Interviewer: There is a tryptophan in the site on this Penicillium peptidylprolyl isomerase. What surrounds it, and what is meant to bind there?

Designer: It sits in a helix, among aromatic and aliphatic side chains and several loops. The partner is a 66-residue minibinder. All structures here are predictions, and the binding outcomes come from scoring their interfaces, not from measurement.

Interviewer: The target sequence is MGVERKIITRGNGSDSPAAGDKVSIHYTGWLYDAKKSNKGFQGKQFDSSRSPGRGALNVQIGVGQVIKGWDEGVMQMTLGEKSTLTISPDYGYGDKAAGKIPAGSTLIFEVELLKINNKSA

The starting binder is QRFLLEFLDPEVLEQPETEEEIVEYIFEVGFSFAISKSFLLQRLRYYRGQGFSKFEAAEKIAAEFQ

This is the structural model for those sequences.
Amino acid sequence: MGVERKIITRGNGSDSPAAGDKVSIHYTGWLYDAKKSNKGFQGKQFDSSRSPGRGALNVQIGVGQVIKGWDEGVMQMTLGEKSTLTISPDYGYGDKAAGKIPAGSTLIFEVELLKINNKSA
Amino acid sequence: QRFLLEFLDPEVLEQPETEEEIVEYIFEVGFSFAISKSFLLQRLRYYRGQGFSKFEAAEKIAAEFQ
Repeated sequence: MGVERKIITRGNGSDSPAAGDKVSIHYTGWLYDAKKSNKGFQGKQFDSSRSPGRGALNVQIGVGQVIKGWDEGVMQMTLGEKSTLTISPDYGYGDKAAGKIPAGSTLIFEVELLKINNKSA
Repeated sequence: QRFLLEFLDPEVLEQPETEEEIVEYIFEVGFSFAISKSFLLQRLRYYRGQGFSKFEAAEKIAAEFQ
């Protein structure tokens, strides 16, 4: 329940974002699909910052600019880390739909932490 | 890109839509699906309160995350 983080690629092990820090992130997001256990439960992709014409997302972390699963999950990452965040509805968009994301959705994000304030990976 | 331009068409934005409907439309046309709904709504109200049209406000919000 909440946010579960699984590291794909380690970061530098020392620099984690604090609340209020500005971060740059590449991500891809999928709806959870129980039928896709051999694919880490990745169902339909709903978004990616890596799509043509897009760039990294720049936000303040830990202050409610992003969904709760990101605020908690990203602050545990270190600079350069790539991880999977599995986010329960409570830590995502809850019981109301958000665009292509149905109400009550569990979300899976692959996130890469590119920059914390002025420090780059 | 074409869908974002279609969303920003002044004719579409002139329809009587609630703030919540505009936020949902911004999600639909390619805004980031990590941003909280409450923060998007807060920023929409901020720019609209400064006199920006719905179209101008949506553009300024998108620029905040670039």

How do they meet?

Designer: A binder loop, residues 32 to 36, crosses the site and puts Ala34 against target Trp70, with helices on either side. Mutations are always in the binder, and the residues they touch are the target's. Each step modifies the template, our best design so far.

Interviewer: We begin with P10N/F39Y/K60R. Of the old residues, only Phe39 touches the target, at Gln65.

Designer: Predicted affinity is higher, so this becomes the template. Tyr39 keeps the packing and adds a hydrogen bond to Gln65. Its hydroxyl is a plausible cause, though the other two mutations could act indirectly.

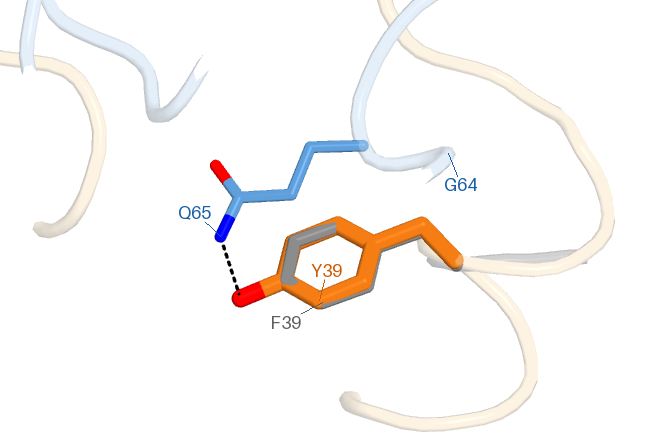
F39Y beside target Gly64 and Gln65, with the old side chain gray, the new one orange and the target blue. The close-ups each come from a single predicted structure, whose polar contacts are dashed; some don't hold up in repeat predictions, and the text doesn't count them.

Interviewer: What about F31V/F33T/S38N? Phe31 grazes Asp47 and Ser38 grazes Gly64, while Phe33 lies against Phe46, Asp47 and the stretch from Gly99 to Ile101.

Designer: The score is about level, and the template stays. Val31 and Asn38 make no lasting contact. Thr33 loses that stretch but gains a hydrogen bond to Asp47, which may compensate.

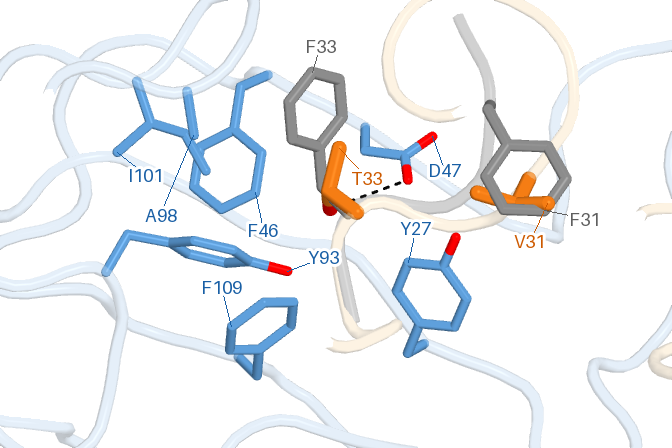
F33T and F31V with target Phe46, Asp47 and Ile101.

Interviewer: N10D/Y46E replaces two residues that have no steady target contact.

Designer: It is expected to be a weaker binder. The new residues make none either, so contacts don't explain it. Added negative charge might unsettle the binder's helices.

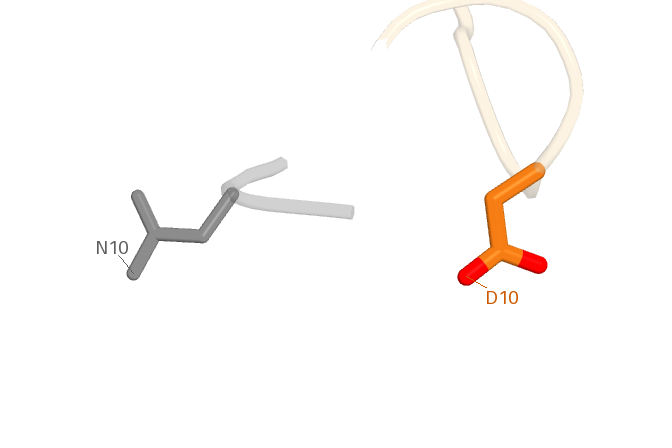
N10D, with the old binder laid onto the new pose and no target residue close enough to draw.

Interviewer: In F27W/F33V/Q66H, Phe33 changes again, along with Phe27, which rests on Tyr93 and Ala98, and Gln66, whose backbone bonds to Asn58.

Designer: Predicted affinity is far lower. Trp27 keeps its partners, but Val33 no longer reaches Gly99 or Lys100, His66 loses the bond, and binder Lys37 lets go of the target. The blame can't be divided among the three.

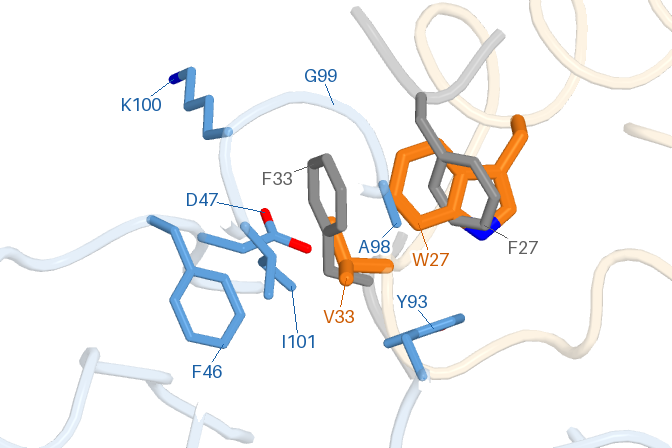
F33V and F27W near target Phe46, Tyr93 and Ala98.

Interviewer: And E24R/F31R/E64Q? Glu24 bonds to the backbone of Gly99, Phe31 skims Asp47, and Glu64 skims Asn58.

Designer: By the score it is far inferior. Neither arginine engages the target, and Gln64 remains marginal. Losing the Gly99 bond probably contributes, since binder Phe33 also slips off that loop.

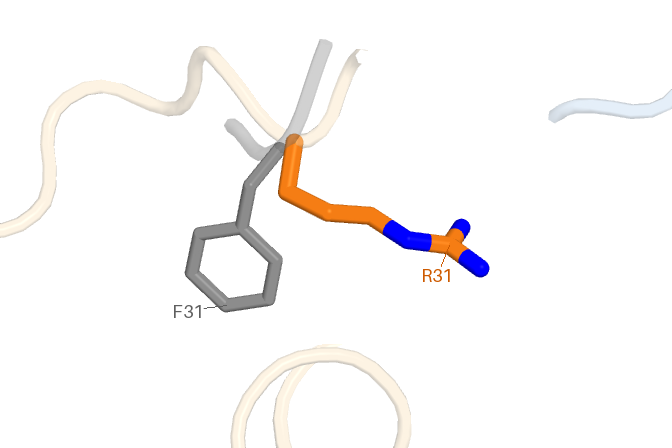
F31R, with no target residue near enough to be drawn.

Interviewer: E24D/Y39W changes the residues that hydrogen-bond to Gly99 and Gln65.

Designer: Predicted affinity is lower. Both bonds go: aspartate seems too short to reach, and tryptophan still packs on Gln65 but lacks the hydroxyl.

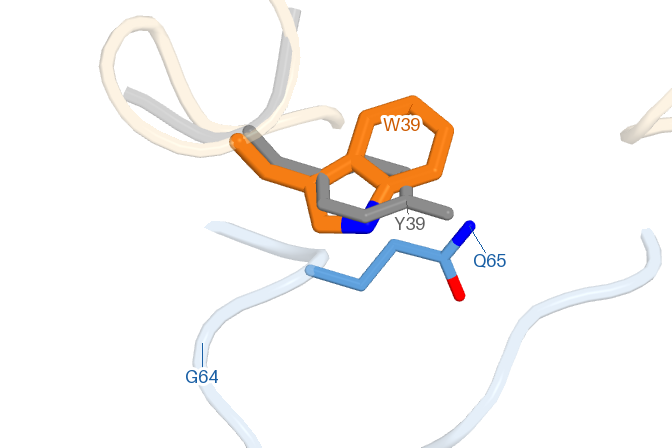
W39, from Y39W, beside target Gly64 and Gln65.

Interviewer: N10P/F33P/Y39F restores two starting residues and replaces Phe33, whose backbone bonds to Asp47 and Tyr93.

Designer: We expect a much weaker binder, and the model cannot place it reliably. Proline has no backbone NH and restricts the chain's shape, so I suspect it disrupts the loop.

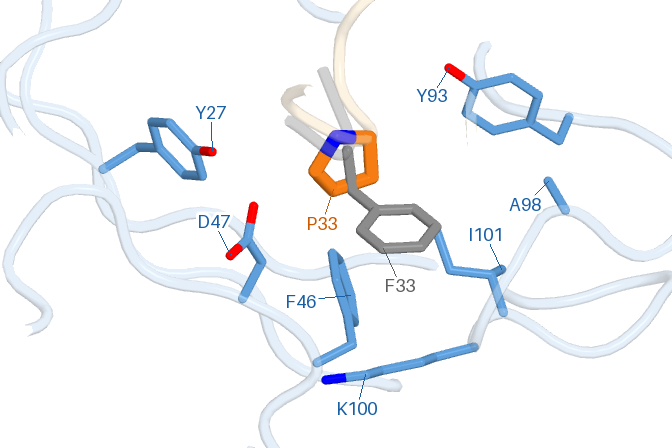
F33P near target Phe46, Asp47 and Tyr93.

Interviewer: Take G30S/S36D/Y39R. Gly30 brushes Arg54, Ser36 bonds to Gly64 and Gln65 while touching Val66, and Tyr39 holds Gln65.

Designer: Predicted affinity is much lower, with no trustworthy pose to inspect. A charged aspartate may fit poorly where serine tucks against the target backbone, but the other mutations could matter too.

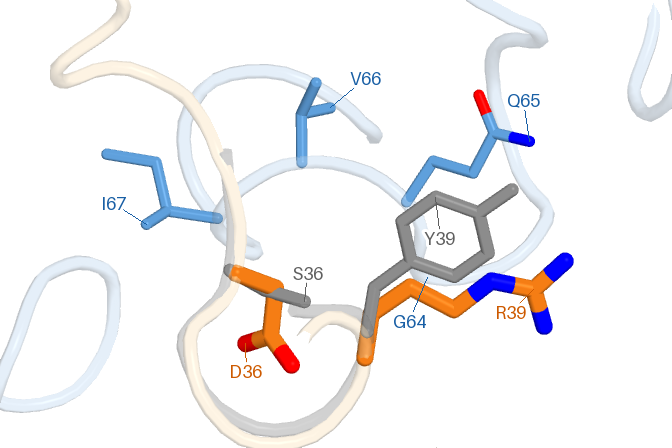
S36D and Y39R by target Gly64, Gln65 and Val66.

Interviewer: S32T/I35L/Y39M alters Tyr39 again, plus Ser32 and Ile35. Those two touch Leu57, and Ser32 also bonds to Tyr27.

Designer: It is inferior by the score. The side-chain bonds to Tyr27 and Gln65 vanish, and both Leu35 and binder Phe65 come off Leu57. That hydrophobic patch seems sensitive to side-chain shape.

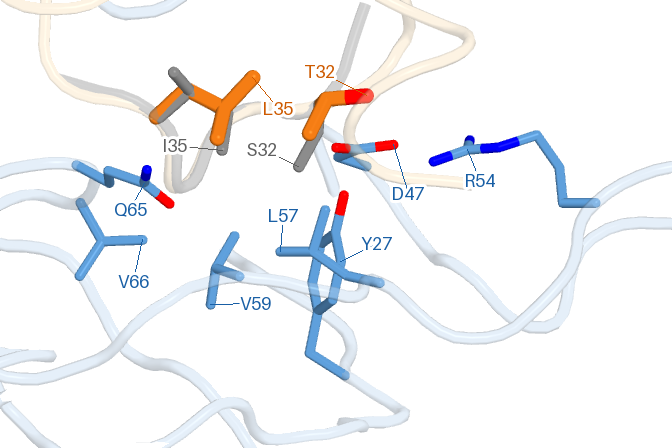
I35L and S32T around target Tyr27, Leu57 and Val59.

Interviewer: How does E24Q/F33L fare? Glu24 has its Gly99 bond, and Phe33 spans from Phe46 to Ile101.

Designer: This is expected to be a stronger binder, and both mutations carry forward. Gln24 bonds to the backbones of Ala97 and Gly99, perhaps because an amide can donate as well as accept. Leu33 retains Phe46, Asp47 and Ile101, so an aromatic ring appears unnecessary.

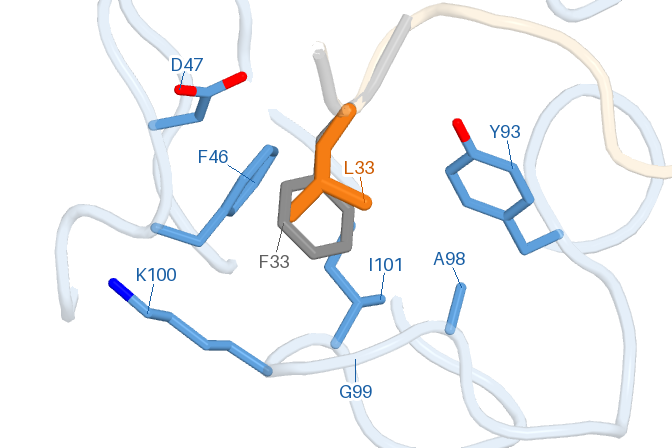
F33L among target Phe46, Asp47 and Ile101.

Interviewer: Q24E/I35Y reverses the mutation at that doubly bonded glutamine and replaces Ile35, which lies on Leu57.

Designer: Predicted affinity is far lower. Glu24 loses the Ala97 bond. Tyr35 reaches Val59 too, but binder Ser32 loses Leu57 and Arg54, suggesting that the ring crowds the loop.

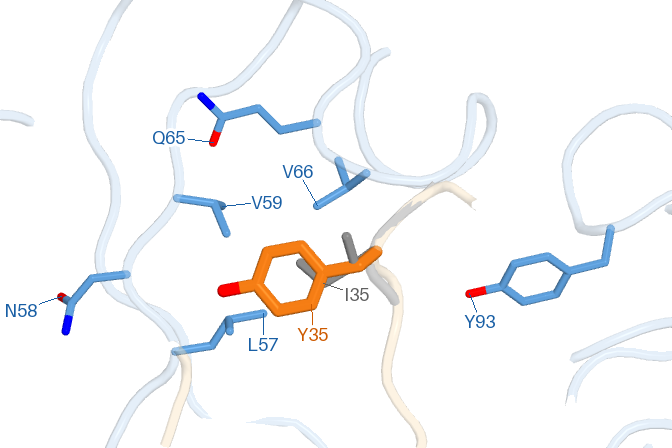
I35Y next to target Leu57 and Val59.

Interviewer: Now F27M/L33P/A58V. Phe27 covers Tyr93 and Ala98, Leu33 sits by Phe46 and bonds to Asp47, and Ala58 has no lasting contact.

Designer: The score is far inferior and the pose uncertain. That echoes the earlier Pro33 design, strengthening the suspicion without isolating the cause.

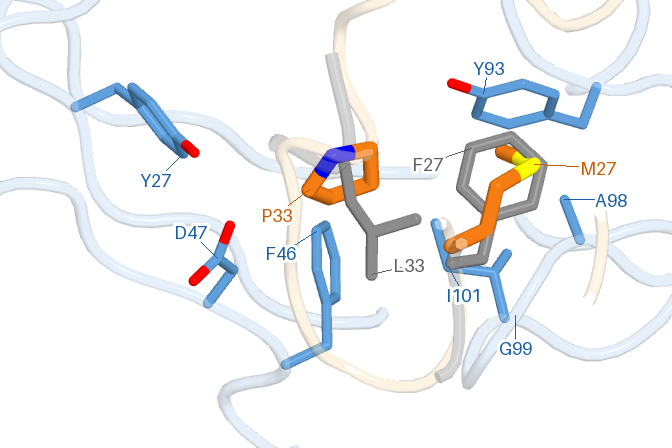
L33P and F27M near target Phe46, Asp47 and Tyr93.

Interviewer: In Q15R/P16L/S32P, only Ser32 touches the target, packing against Leu57 and now bonding to Arg54.

Designer: Predicted affinity is higher, and this is the new template. Pro32 gives up the bond but keeps Leu57. Binder Leu33 gains Tyr93, and binder Phe3 meets Arg54. Proline may hold the loop in a useful shape, although Arg15 and Leu16, still out of contact, could contribute.

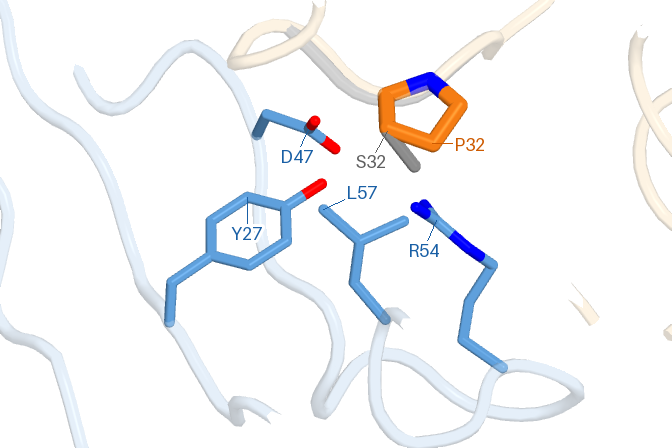
S32P with target Tyr27, Arg54 and Leu57.

Interviewer: What happens with Y39I/F65A? Tyr39 now simply leans on Gln65, and Phe65 covers Leu57 and Val59.

Designer: A much weaker binder is expected. Ile39 still meets Gln65, but Ala65 reaches nothing, and several contacts with Tyr93 disappear. Uncovering the hydrophobic patch is the likeliest cost.

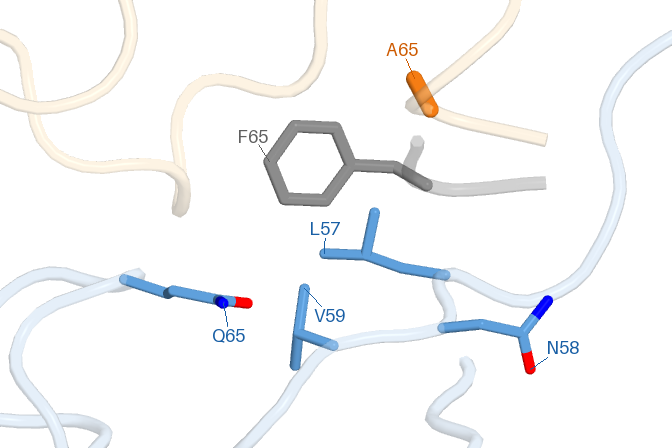
F65A opposite target Leu57 and Val59.

Interviewer: I35W/K37E/Y39M changes Ile35 on Leu57, Tyr39 on Gln65, and Lys37, which touches Tyr93 and bonds to the backbone of Ala97.

Designer: It is greatly inferior by the score. Met39 keeps its contact, but Trp35 loses Leu57, Glu37 hardly engages, and binder Leu33 sheds packing. Bulk at 35 may again distort the loop.

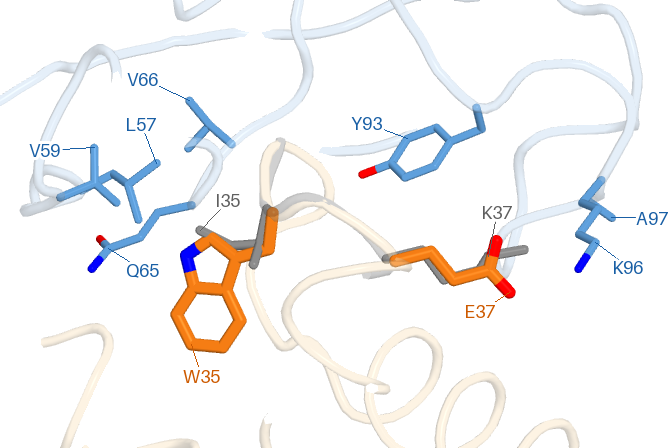
I35W and K37E near target Leu57, Tyr93 and Ala97.

Interviewer: Consider F3Y/L33N/Q66N. Phe3 rests on Arg54, Gln66 just grazes Asn58, and Leu33 touches Phe46, Asp47, Tyr93, Ala98 and Ile101.

Designer: Predicted affinity is much lower. Tyr3 keeps Arg54, while Asn66 drifts free. Asn33 adds hydrogen bonds but loses packing on Tyr93, Ala98 and Ile101, and binder Gln24 loses its Gly99 bond. Lost packing may matter, though the similarly polar Thr33 was tolerated in an earlier template.

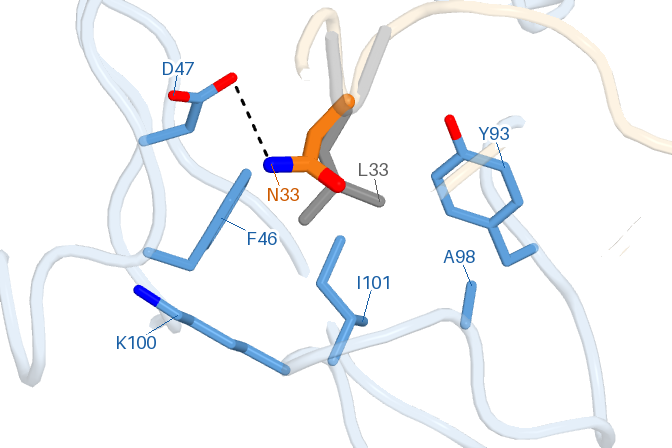
L33N among target Phe46, Asp47, Tyr93 and Ile101.

Interviewer: F3P/K37A replaces the ring on Arg54 and the lysine that reaches Tyr93 and Ala97.

Designer: The result is superior by the score and becomes the template. Ala37 still touches Tyr93, without the Ala97 bond. Pro3 leaves the target, but binder Arg2 forms a backbone bond with Gly53, so a repositioned N-terminus may be the benefit.

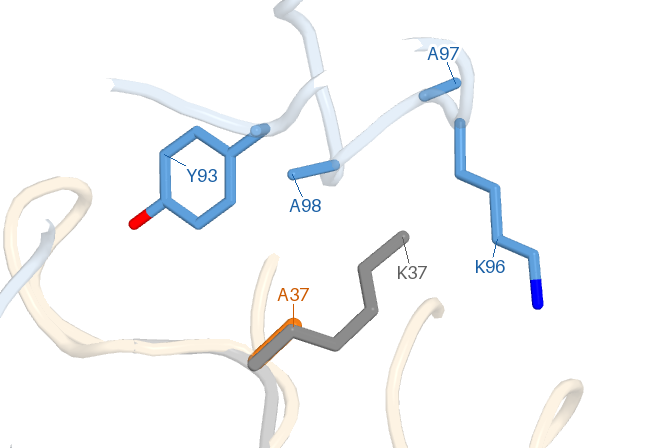
K37A beside target Tyr93 and Ala97.

Interviewer: Which design is best overall?

Designer: That one. It has a confidently modelled interface and far higher predicted affinity than the start, and it carries F3P/P10N/Q15R/P16L/E24Q/S32P/F33L/K37A/F39Y/K60R.

Its sequence is QRPLLEFLDNEVLERLETEEEIVQYIFEVGFPLAISASYLLQRLRYYRGQGFSKFEAAERIAAEFQ

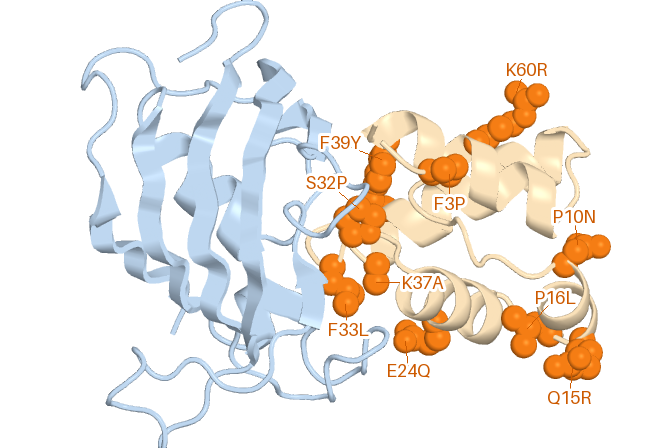
The final complex, target pale blue and binder pale orange, with side chains that differ from the start as orange spheres.

Interviewer: So what does this target want from a binder?

Designer: The predictions favor a loop whose backbone, at binder positions 33 to 36, bonds to target Asp47, Ile67, Tyr93 and Gln65. Its preferred side chains are compact: proline at 32 against Leu57, leucine at 33 by Phe46 and Ile101, alanine at 34 on Trp70, isoleucine at 35 and serine at 36.

Around that loop, they favor binder Gln24 bonding to the Ala97 and Gly99 backbones, Phe27 on Tyr93, Tyr39 on Gln65, and Phe65 over Leu57 and Val59. Alanine suffices at 37.

They argue against proline at 33, large aromatics at 35, acids at 36 or 37, aspartate or arginine at 24, and a small residue at 65. Since the mutations always came in groups, each of these preferences is an inference.